The target is a MucB/RseB C-terminal domain-containing protein from the Pseudomonas syringae group.

Target sequence: MAWHSDWLPPGFEVSSSSVRKDPATQSSVTRLMYGDGLAQFSVFVEVVKGASSSDIRTQLGPTVAVSRRLTTPQGDMMVTVVGEGPMGTAERIALSMRNDETPVKK

Starting nanobody, numbered sequentially along the chain: QVQLQESGGGVVGPGGSLRLACAFSGRTSGLLSMAWFRQTPGEERDFVAAILLLGDSTSYGDFVEGRFTITRDNAKNTVNLQMNFLKPEDTADYYCAAGDIPFFSRDYDYWGQGTQVTVSS

Structure prediction before any mutation:
Amino acid sequence: MAWHSDWLPPGFEVSSSSVRKDPATQSSVTRLMYGDGLAQFSVFVEVVKGASSSDIRTQLGPTVAVSRRLTTPQGDMMVTVVGEGPMGTAERIALSMRNDETPVKK
Amino acid sequence: QVQLQESGGGVVGPGGSLRLACAFSGRTSGLLSMAWFRQTPGEERDFVAAILLLGDSTSYGDFVEGRFTITRDNAKNTVNLQMNFLKPEDTADYYCAAGDIPFFSRDYDYWGQGTQVTVSS
């Protein structure tokens, strides 16, 4: 089961992908790094448990952070994109995140 | 190698206020967020609040219900939790955490030793 973006800016490719689990809770964080050799965006996918937050949309100088909540069959997930670049690029990456799984065909 | 030290815990009556502080030191490059969690004996740590170190975006656990505010003080290298309208249910050990993840997971890389908050008459 893997998360990925269906869209990336021209020249961007995945440079790393990892999943970490908290052994006590079985909660997990997927981390992806996308880049073109000059700029990078980090993408995080987290399980949302017992928390209430609005989507994040913030900018500090050249760095942007954007989040969205996604509903999946396994529950609510929070996608966060952080990196140097245009806000619109971060937003589009966040909107394009997909879970690359087809575990059961019906 | 990040070191975290919580302070500001104590005993307060219902409806009271406390301000927790988390001082951090060491190599802080690469950190994305800092957070507060709380724990009662025999239970797992619950997410309280987080702040993104890139800007001031914040997130709160549902039980906070607008009563707590997380802020950052860059001059003092602290992250603070202002807790208002405290309830007996807020009694717990409060832990500061830091890591390169954004908000909700307990998978933070660095943890303090905790500061006790007790809400009782």

All structures here are modeled, and every verdict on binding is a prediction from the modeled interface, not a measurement.

## Design 1

What follows from mutating the nanobody's CDR3 serine 105 to arginine?

The mutation is predicted to be damaging. Ser105 hydrogen-bonds through its backbone to target Glu46. Arginine may be too bulky here, but the model cannot place this nanobody reliably. The starting design remains the baseline.

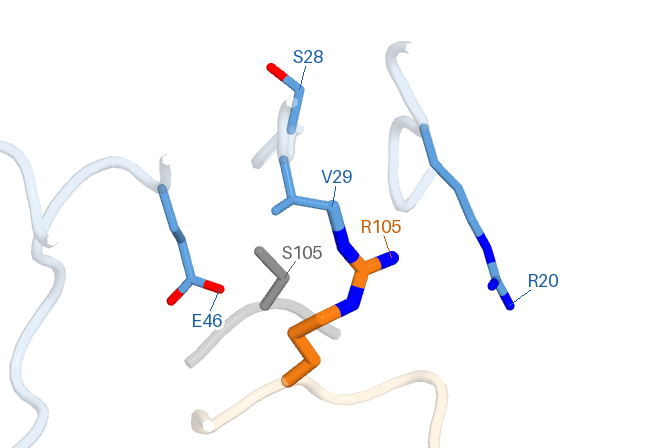
Serine 105 to arginine, with the old side chain gray, the new one orange, and target Arg20, Ser28, Val29 and Glu46 blue. Throughout, dashed lines are the polar contacts of just the one model drawn; the discussion ignores those that don't recur across predictions.

## Design 2

How does phenylalanine 104 to asparagine fare with aspartate 109 to glutamine, both in CDR3?

The pair is expected to hurt badly. Phe104 rests against target Glu46, Val48, Ala51 and Met78, while Asp109 forms a salt bridge with target Arg20. No dependable pose emerges, and losing either the ring or the charge could be responsible.

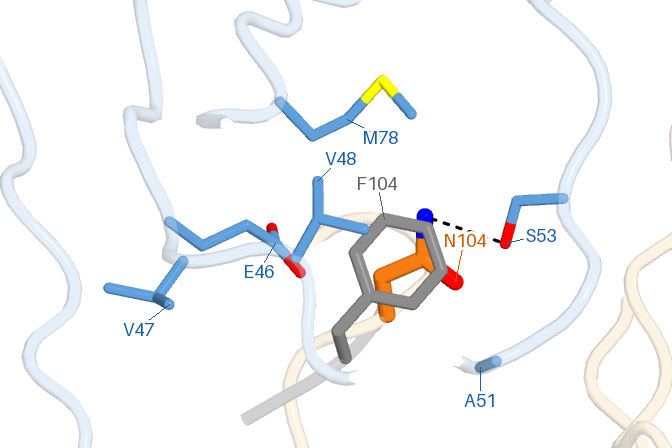
Phenylalanine 104 to asparagine, near target Glu46, Val48, Ala51 and Met78.

## Design 3

What if phenylalanine 104 to asparagine accompanies leucine 54 to isoleucine in CDR2?

Severe damage is predicted, and the binding mode is uncertain. Leu54 touches target Thr63, and isoleucine preserves its hydrophobic character. Suspicion falls on the mutation shared with design 2, since small, polar asparagine seems ill suited to a largely nonpolar patch.

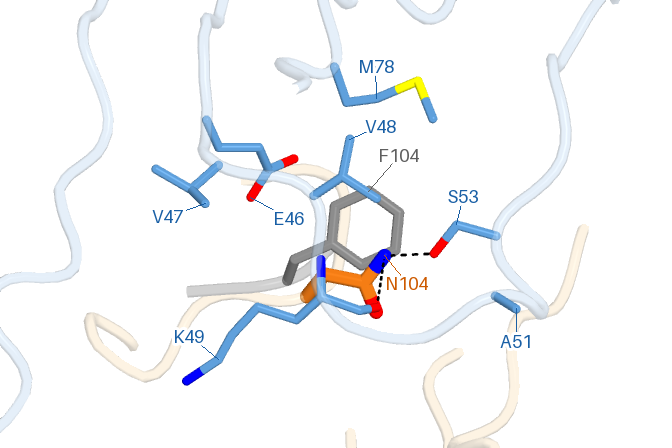
Phenylalanine 104 to asparagine, beside target Val48, Lys49 and Met78.

## Design 4

What comes of CDR2 serine 57 to isoleucine plus CDR3 aspartate 100 to serine?

Together they are predicted to be very damaging. In the baseline, Ser57 meets target Ile56 and Asp100 pairs with target Arg31. Serine cannot form that salt bridge, but without a trustworthy pose or separate mutations, the cause stays open.

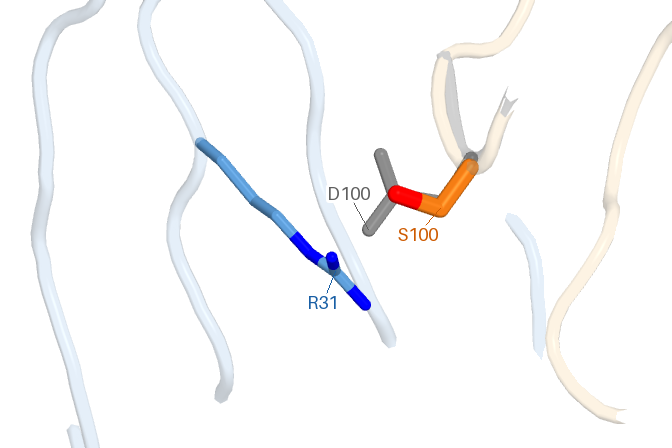
Aspartate 100 to serine, overlaid on the earlier design's pose, with target Arg31.

## Design 5

How does leucine 54 to isoleucine do alongside CDR3 arginine 106 to glycine?

This combination is predicted to be highly advantageous and becomes the baseline. Where Leu54 reached only target Thr63, Ile54 also lies against Thr58, Gln59 and Leu60, with a backbone hydrogen bond to Thr58. Gly106 only grazes target Thr25, where arginine rested.

The nanobody's framework gains contacts: Phe37 with target Thr25, Glu44 with Gln26, and Arg45 with Ala24 through a backbone hydrogen bond. Its Tyr60 loses a bond to target Ser52, and its Asp109 the bridge to Arg20. Isoleucine may fit better while glycine makes room, but their contributions are not separated.

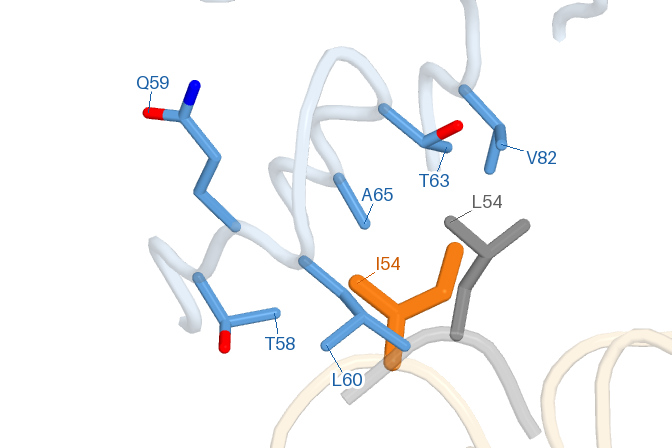
Leucine 54 to isoleucine, among target Thr58, Gln59, Leu60 and Thr63.

## Design 6

What is the effect of isoleucine 54 to glycine with phenylalanine 104 to tyrosine?

They are expected to hurt greatly. Glycine removes the side chain lying along target Thr58, Gln59, Leu60 and Thr63, while tyrosine adds a hydroxyl to the ring beside target Val48 and Met78. The pose is unresolved, and either could be at fault.

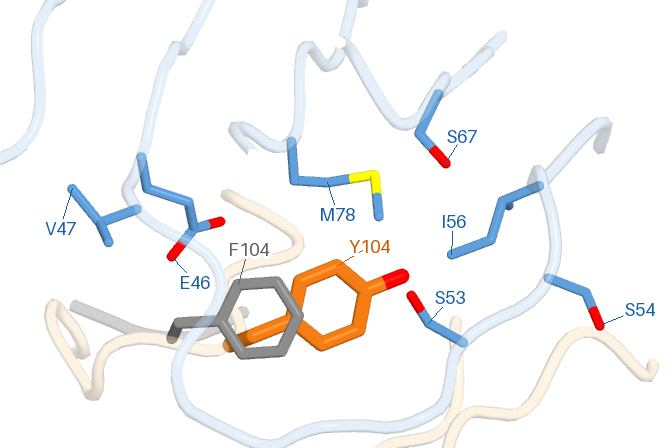
Phenylalanine 104 to tyrosine, with target Glu46, Ile56, Ser67 and Met78.

## Design 7

And phenylalanine 104 to tyrosine alone?

This too is predicted to be severely damaging. Tyrosine keeps the ring's contacts with target Glu46, Val48, Lys49 and Met78, so these do not explain the drop. Elsewhere, the nanobody's Arg45 and Ile54 lose their backbone hydrogen bonds, and its Ile101 leaves target Val29. Accommodating the hydroxyl may shift the whole nanobody.

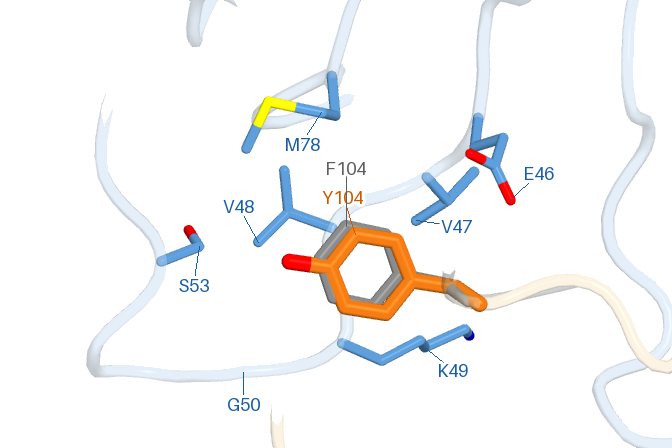
Phenylalanine 104 to tyrosine, beside target Glu46, Val48, Lys49 and Met78.

## Design 8

What does aspartate 100 to tyrosine do?

It is expected to hurt considerably. The salt bridge to target Arg31 gives way to a glancing contact with target Phe44, and the framework contacts gained in design 5 disappear. Together with design 4, this suggests that a small acidic residue suits the position.

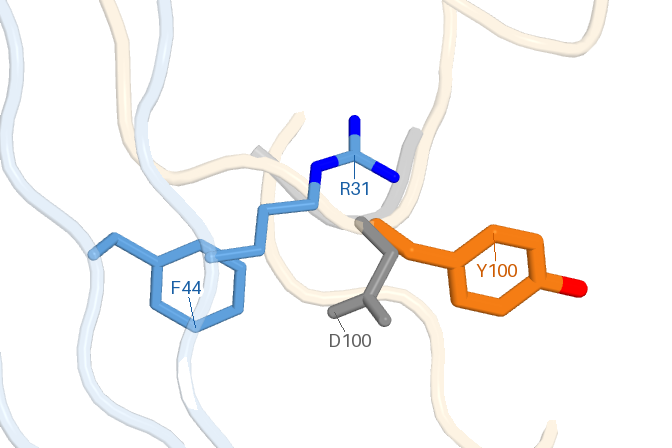
Aspartate 100 to tyrosine, with target Arg31 and Phe44.

## Design 9

How does serine 57 to isoleucine fare by itself?

It is predicted to be advantageous, giving a new baseline. Ile57 keeps serine's contact with target Ile56 and extends to Thr58, plausibly because a larger nonpolar side chain covers this strand better. The nanobody's Tyr60 gains a backbone hydrogen bond with target Ala51. In hindsight, Asp100's removal is the likelier problem in design 4.

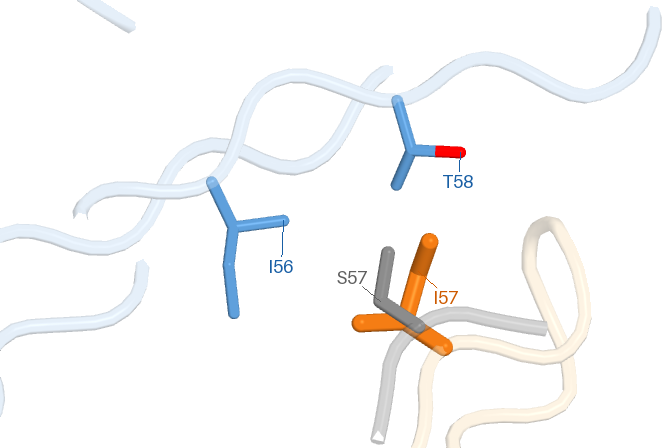
Serine 57 to isoleucine, against target Ile56 and Thr58.

## Design 10

What results from CDR2 serine 59 to valine with glycine 106 to lysine?

The pair is predicted to be tolerated, with no clear gain, so the baseline stands. Either residue at 59 merely brushes the target. Lys106 exchanges glycine's backbone hydrogen bond to target Ser27 for a salt bridge with Asp22. The nanobody's Glu44 moves from target Gln26 to Ala24, and its Arg45 loses its backbone bond, perhaps offsetting the new bridge.

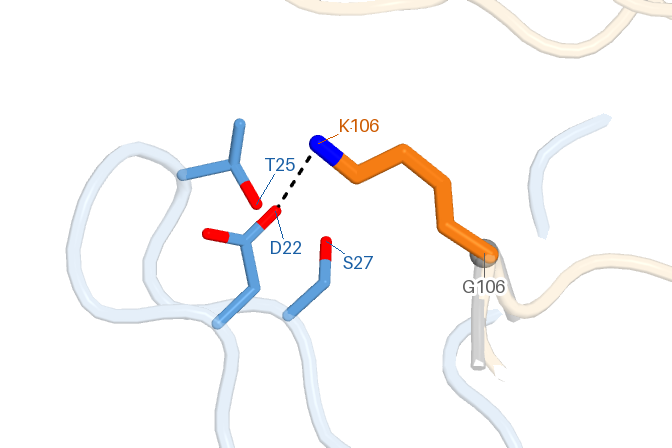
Glycine 106 to lysine, near target Asp22, Thr25 and Ser27.

## Design 11

What happens with CDR3 phenylalanine 103 to lysine?

Heavy damage is predicted. Phe103 leans on target Ile56 and hydrogen-bonds through its backbone to Glu46. The mutant has no convincing pose, and a flexible, charged chain probably substitutes poorly for the ring.

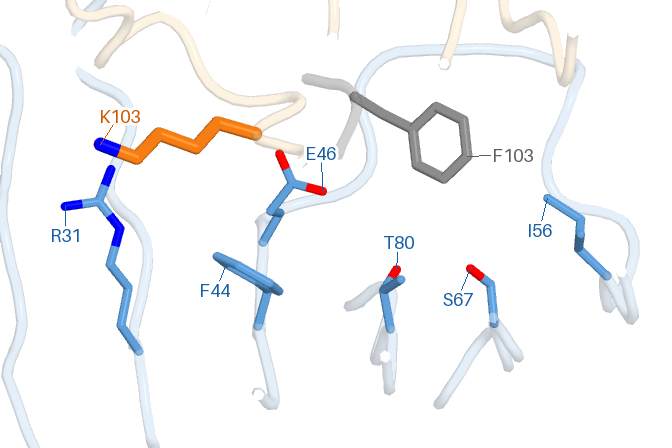
Phenylalanine 103 to lysine, overlaid on the earlier design's pose, near target Phe44, Glu46 and Ile56.

## Design 12

How about CDR1 leucine 32 to tyrosine with phenylalanine 103 to histidine?

These are expected to hurt substantially, and the nanobody's placement is unclear. Leu32 sits against target Phe44 and Val82, where tyrosine may be too large. Histidine offers target Ile56 a smaller, more polar ring. Neither mutation is tested alone.

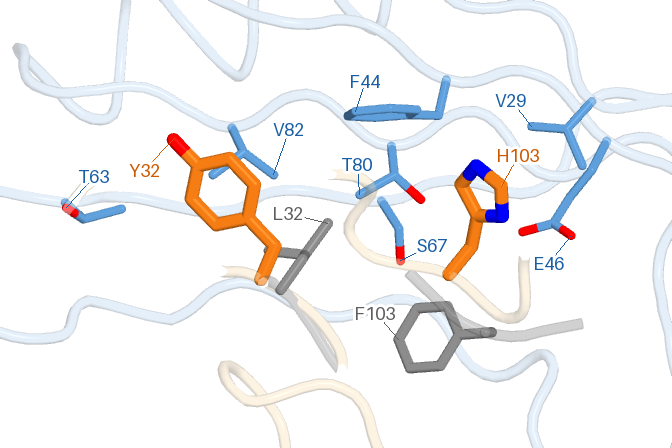
Leucine 32 to tyrosine and phenylalanine 103 to histidine, with target Phe44, Glu46 and Val82.

## Design 13

What follows from serine 59 to arginine plus phenylalanine 103 to methionine?

The design is predicted to be strongly damaging. Arg59 reaches much further than serine, touching target Ile56 and Met78 and hydrogen-bonding to Ser67 and the Ser54 backbone. Met103 keeps the backbone bond to target Glu46 but loses Ile56. The nanobody's Asp100 regains its bridge to target Arg31, absent in this baseline, while its Phe47, Ile54 and Tyr60 each lose a contact. The new interactions apparently cannot replace the ring, though arginine may itself be disruptive.

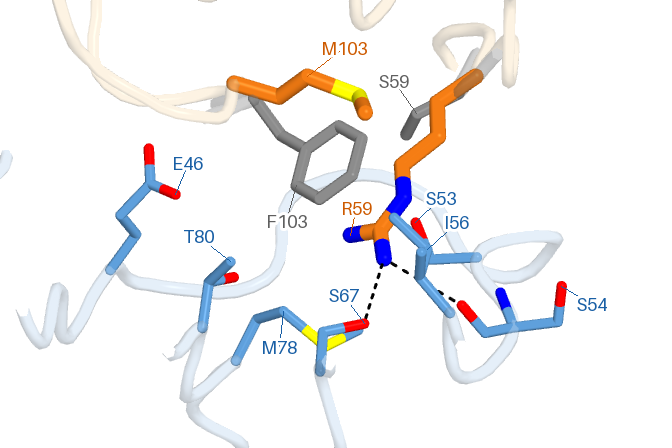
Serine 59 to arginine and phenylalanine 103 to methionine, around target Ser54, Ile56, Ser67 and Met78.

## Design 14

How does isoleucine 57 to serine fare with glycine 106 to arginine?

These reversions are expected to hurt. Ser57 keeps target Ile56 but gives up Thr58. Arg106 swaps the bond to target Ser27 for a bridge to Asp22, and the nanobody's Asp100 pairs with target Arg31. However, framework Glu44, Arg45 and Tyr60 lose contacts, suggesting that added salt bridges matter less than overall fit.

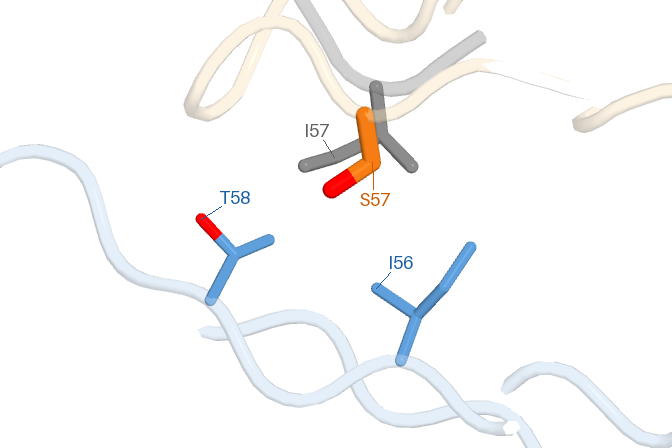
Isoleucine 57 to serine, beside target Ile56 and Thr58.

## Design 15

What about phenylalanine 103 to asparagine?

It is predicted to be deeply damaging, leaving no credible pose. Asparagine is short and polar, a poor partner for target Ile56. With lysine, histidine and methionine also appearing in poorer designs, the large hydrophobic ring seems to matter.

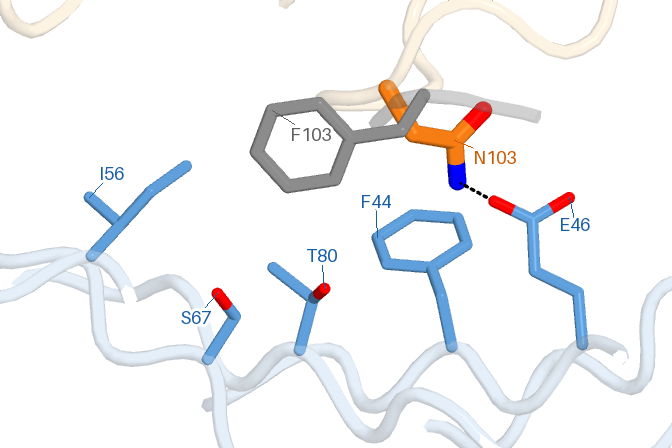
Phenylalanine 103 to asparagine, near target Phe44, Glu46 and Ile56.

## Design 16

What comes of serine 105 to glycine with glycine 106 to arginine?

A large predicted loss results. Gly105 keeps the backbone bond to target Glu46 but loses Val29. Arg106 gives up the bond to target Ser27 and finds no stable partner. The nanobody's Asp100 bridges to target Arg31 again, yet framework Glu44, Arg45 and Phe47 lose contacts. Either mutation might unsettle the loop.

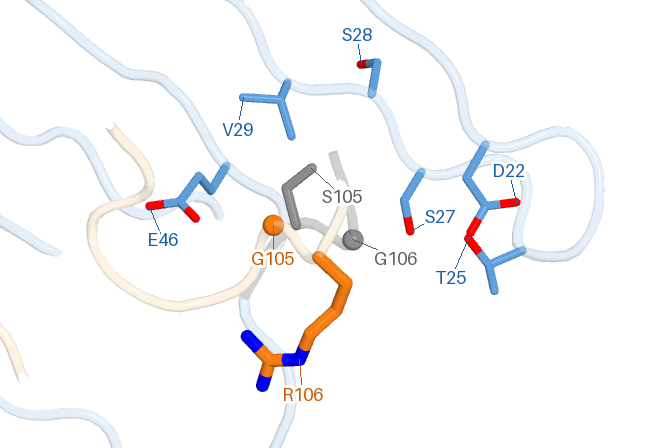
Serine 105 to glycine and glycine 106 to arginine, with target Asp22, Ser27, Val29 and Glu46.

## What the predictions favor

Design 9 is best overall, carrying leucine 54 to isoleucine, serine 57 to isoleucine and arginine 106 to glycine. Its interface is confidently modeled, and it is predicted to bind far better than the start.

Final sequence: QVQLQESGGGVVGPGGSLRLACAFSGRTSGLLSMAWFRQTPGEERDFVAAILLIGDITSYGDFVEGRFTITRDNAKNTVNLQMNFLKPEDTADYYCAAGDIPFFSGDYDYWGQGTQVTVSS

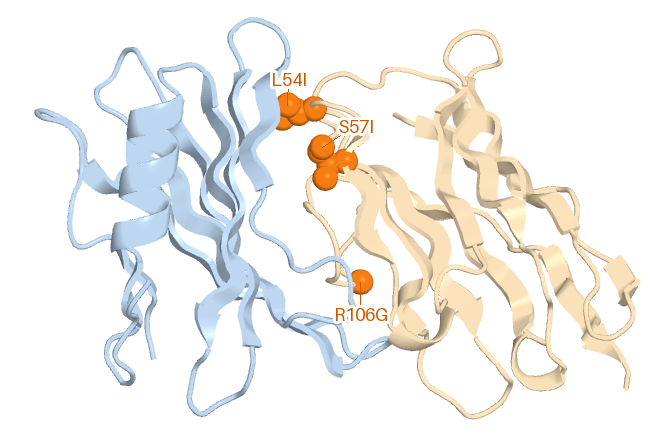
The final complex, with the target pale blue, the nanobody pale orange and the side chains that differ from the start as orange spheres.

The predictions favor a CDR3 whose residues 103 to 105 hydrogen-bond through their backbone to target Glu46. They prefer phenylalanine at 103 against target Ile56, phenylalanine at 104 against Val48 and Met78, and serine at 105 beside Val29. Branched hydrophobic side chains suit the flanks: Ile54 and Ile57 along target Ile56 to Ala65, and Leu32 on Phe44 and Val82.

Aspartate is favored at 100, although in the final model it rests on target Phe44 while the nanobody's Asp107 pairs with Arg31. Glycine at 106 appears to let the framework reach target Ala24 to Gln26, though lysine is tolerated alongside Val59.

The predictions argue against replacing either phenylalanine, even with tyrosine at 104, against arginine at 105 or tyrosine at 100, and against gaining salt bridges at the expense of packing and backbone hydrogen bonds.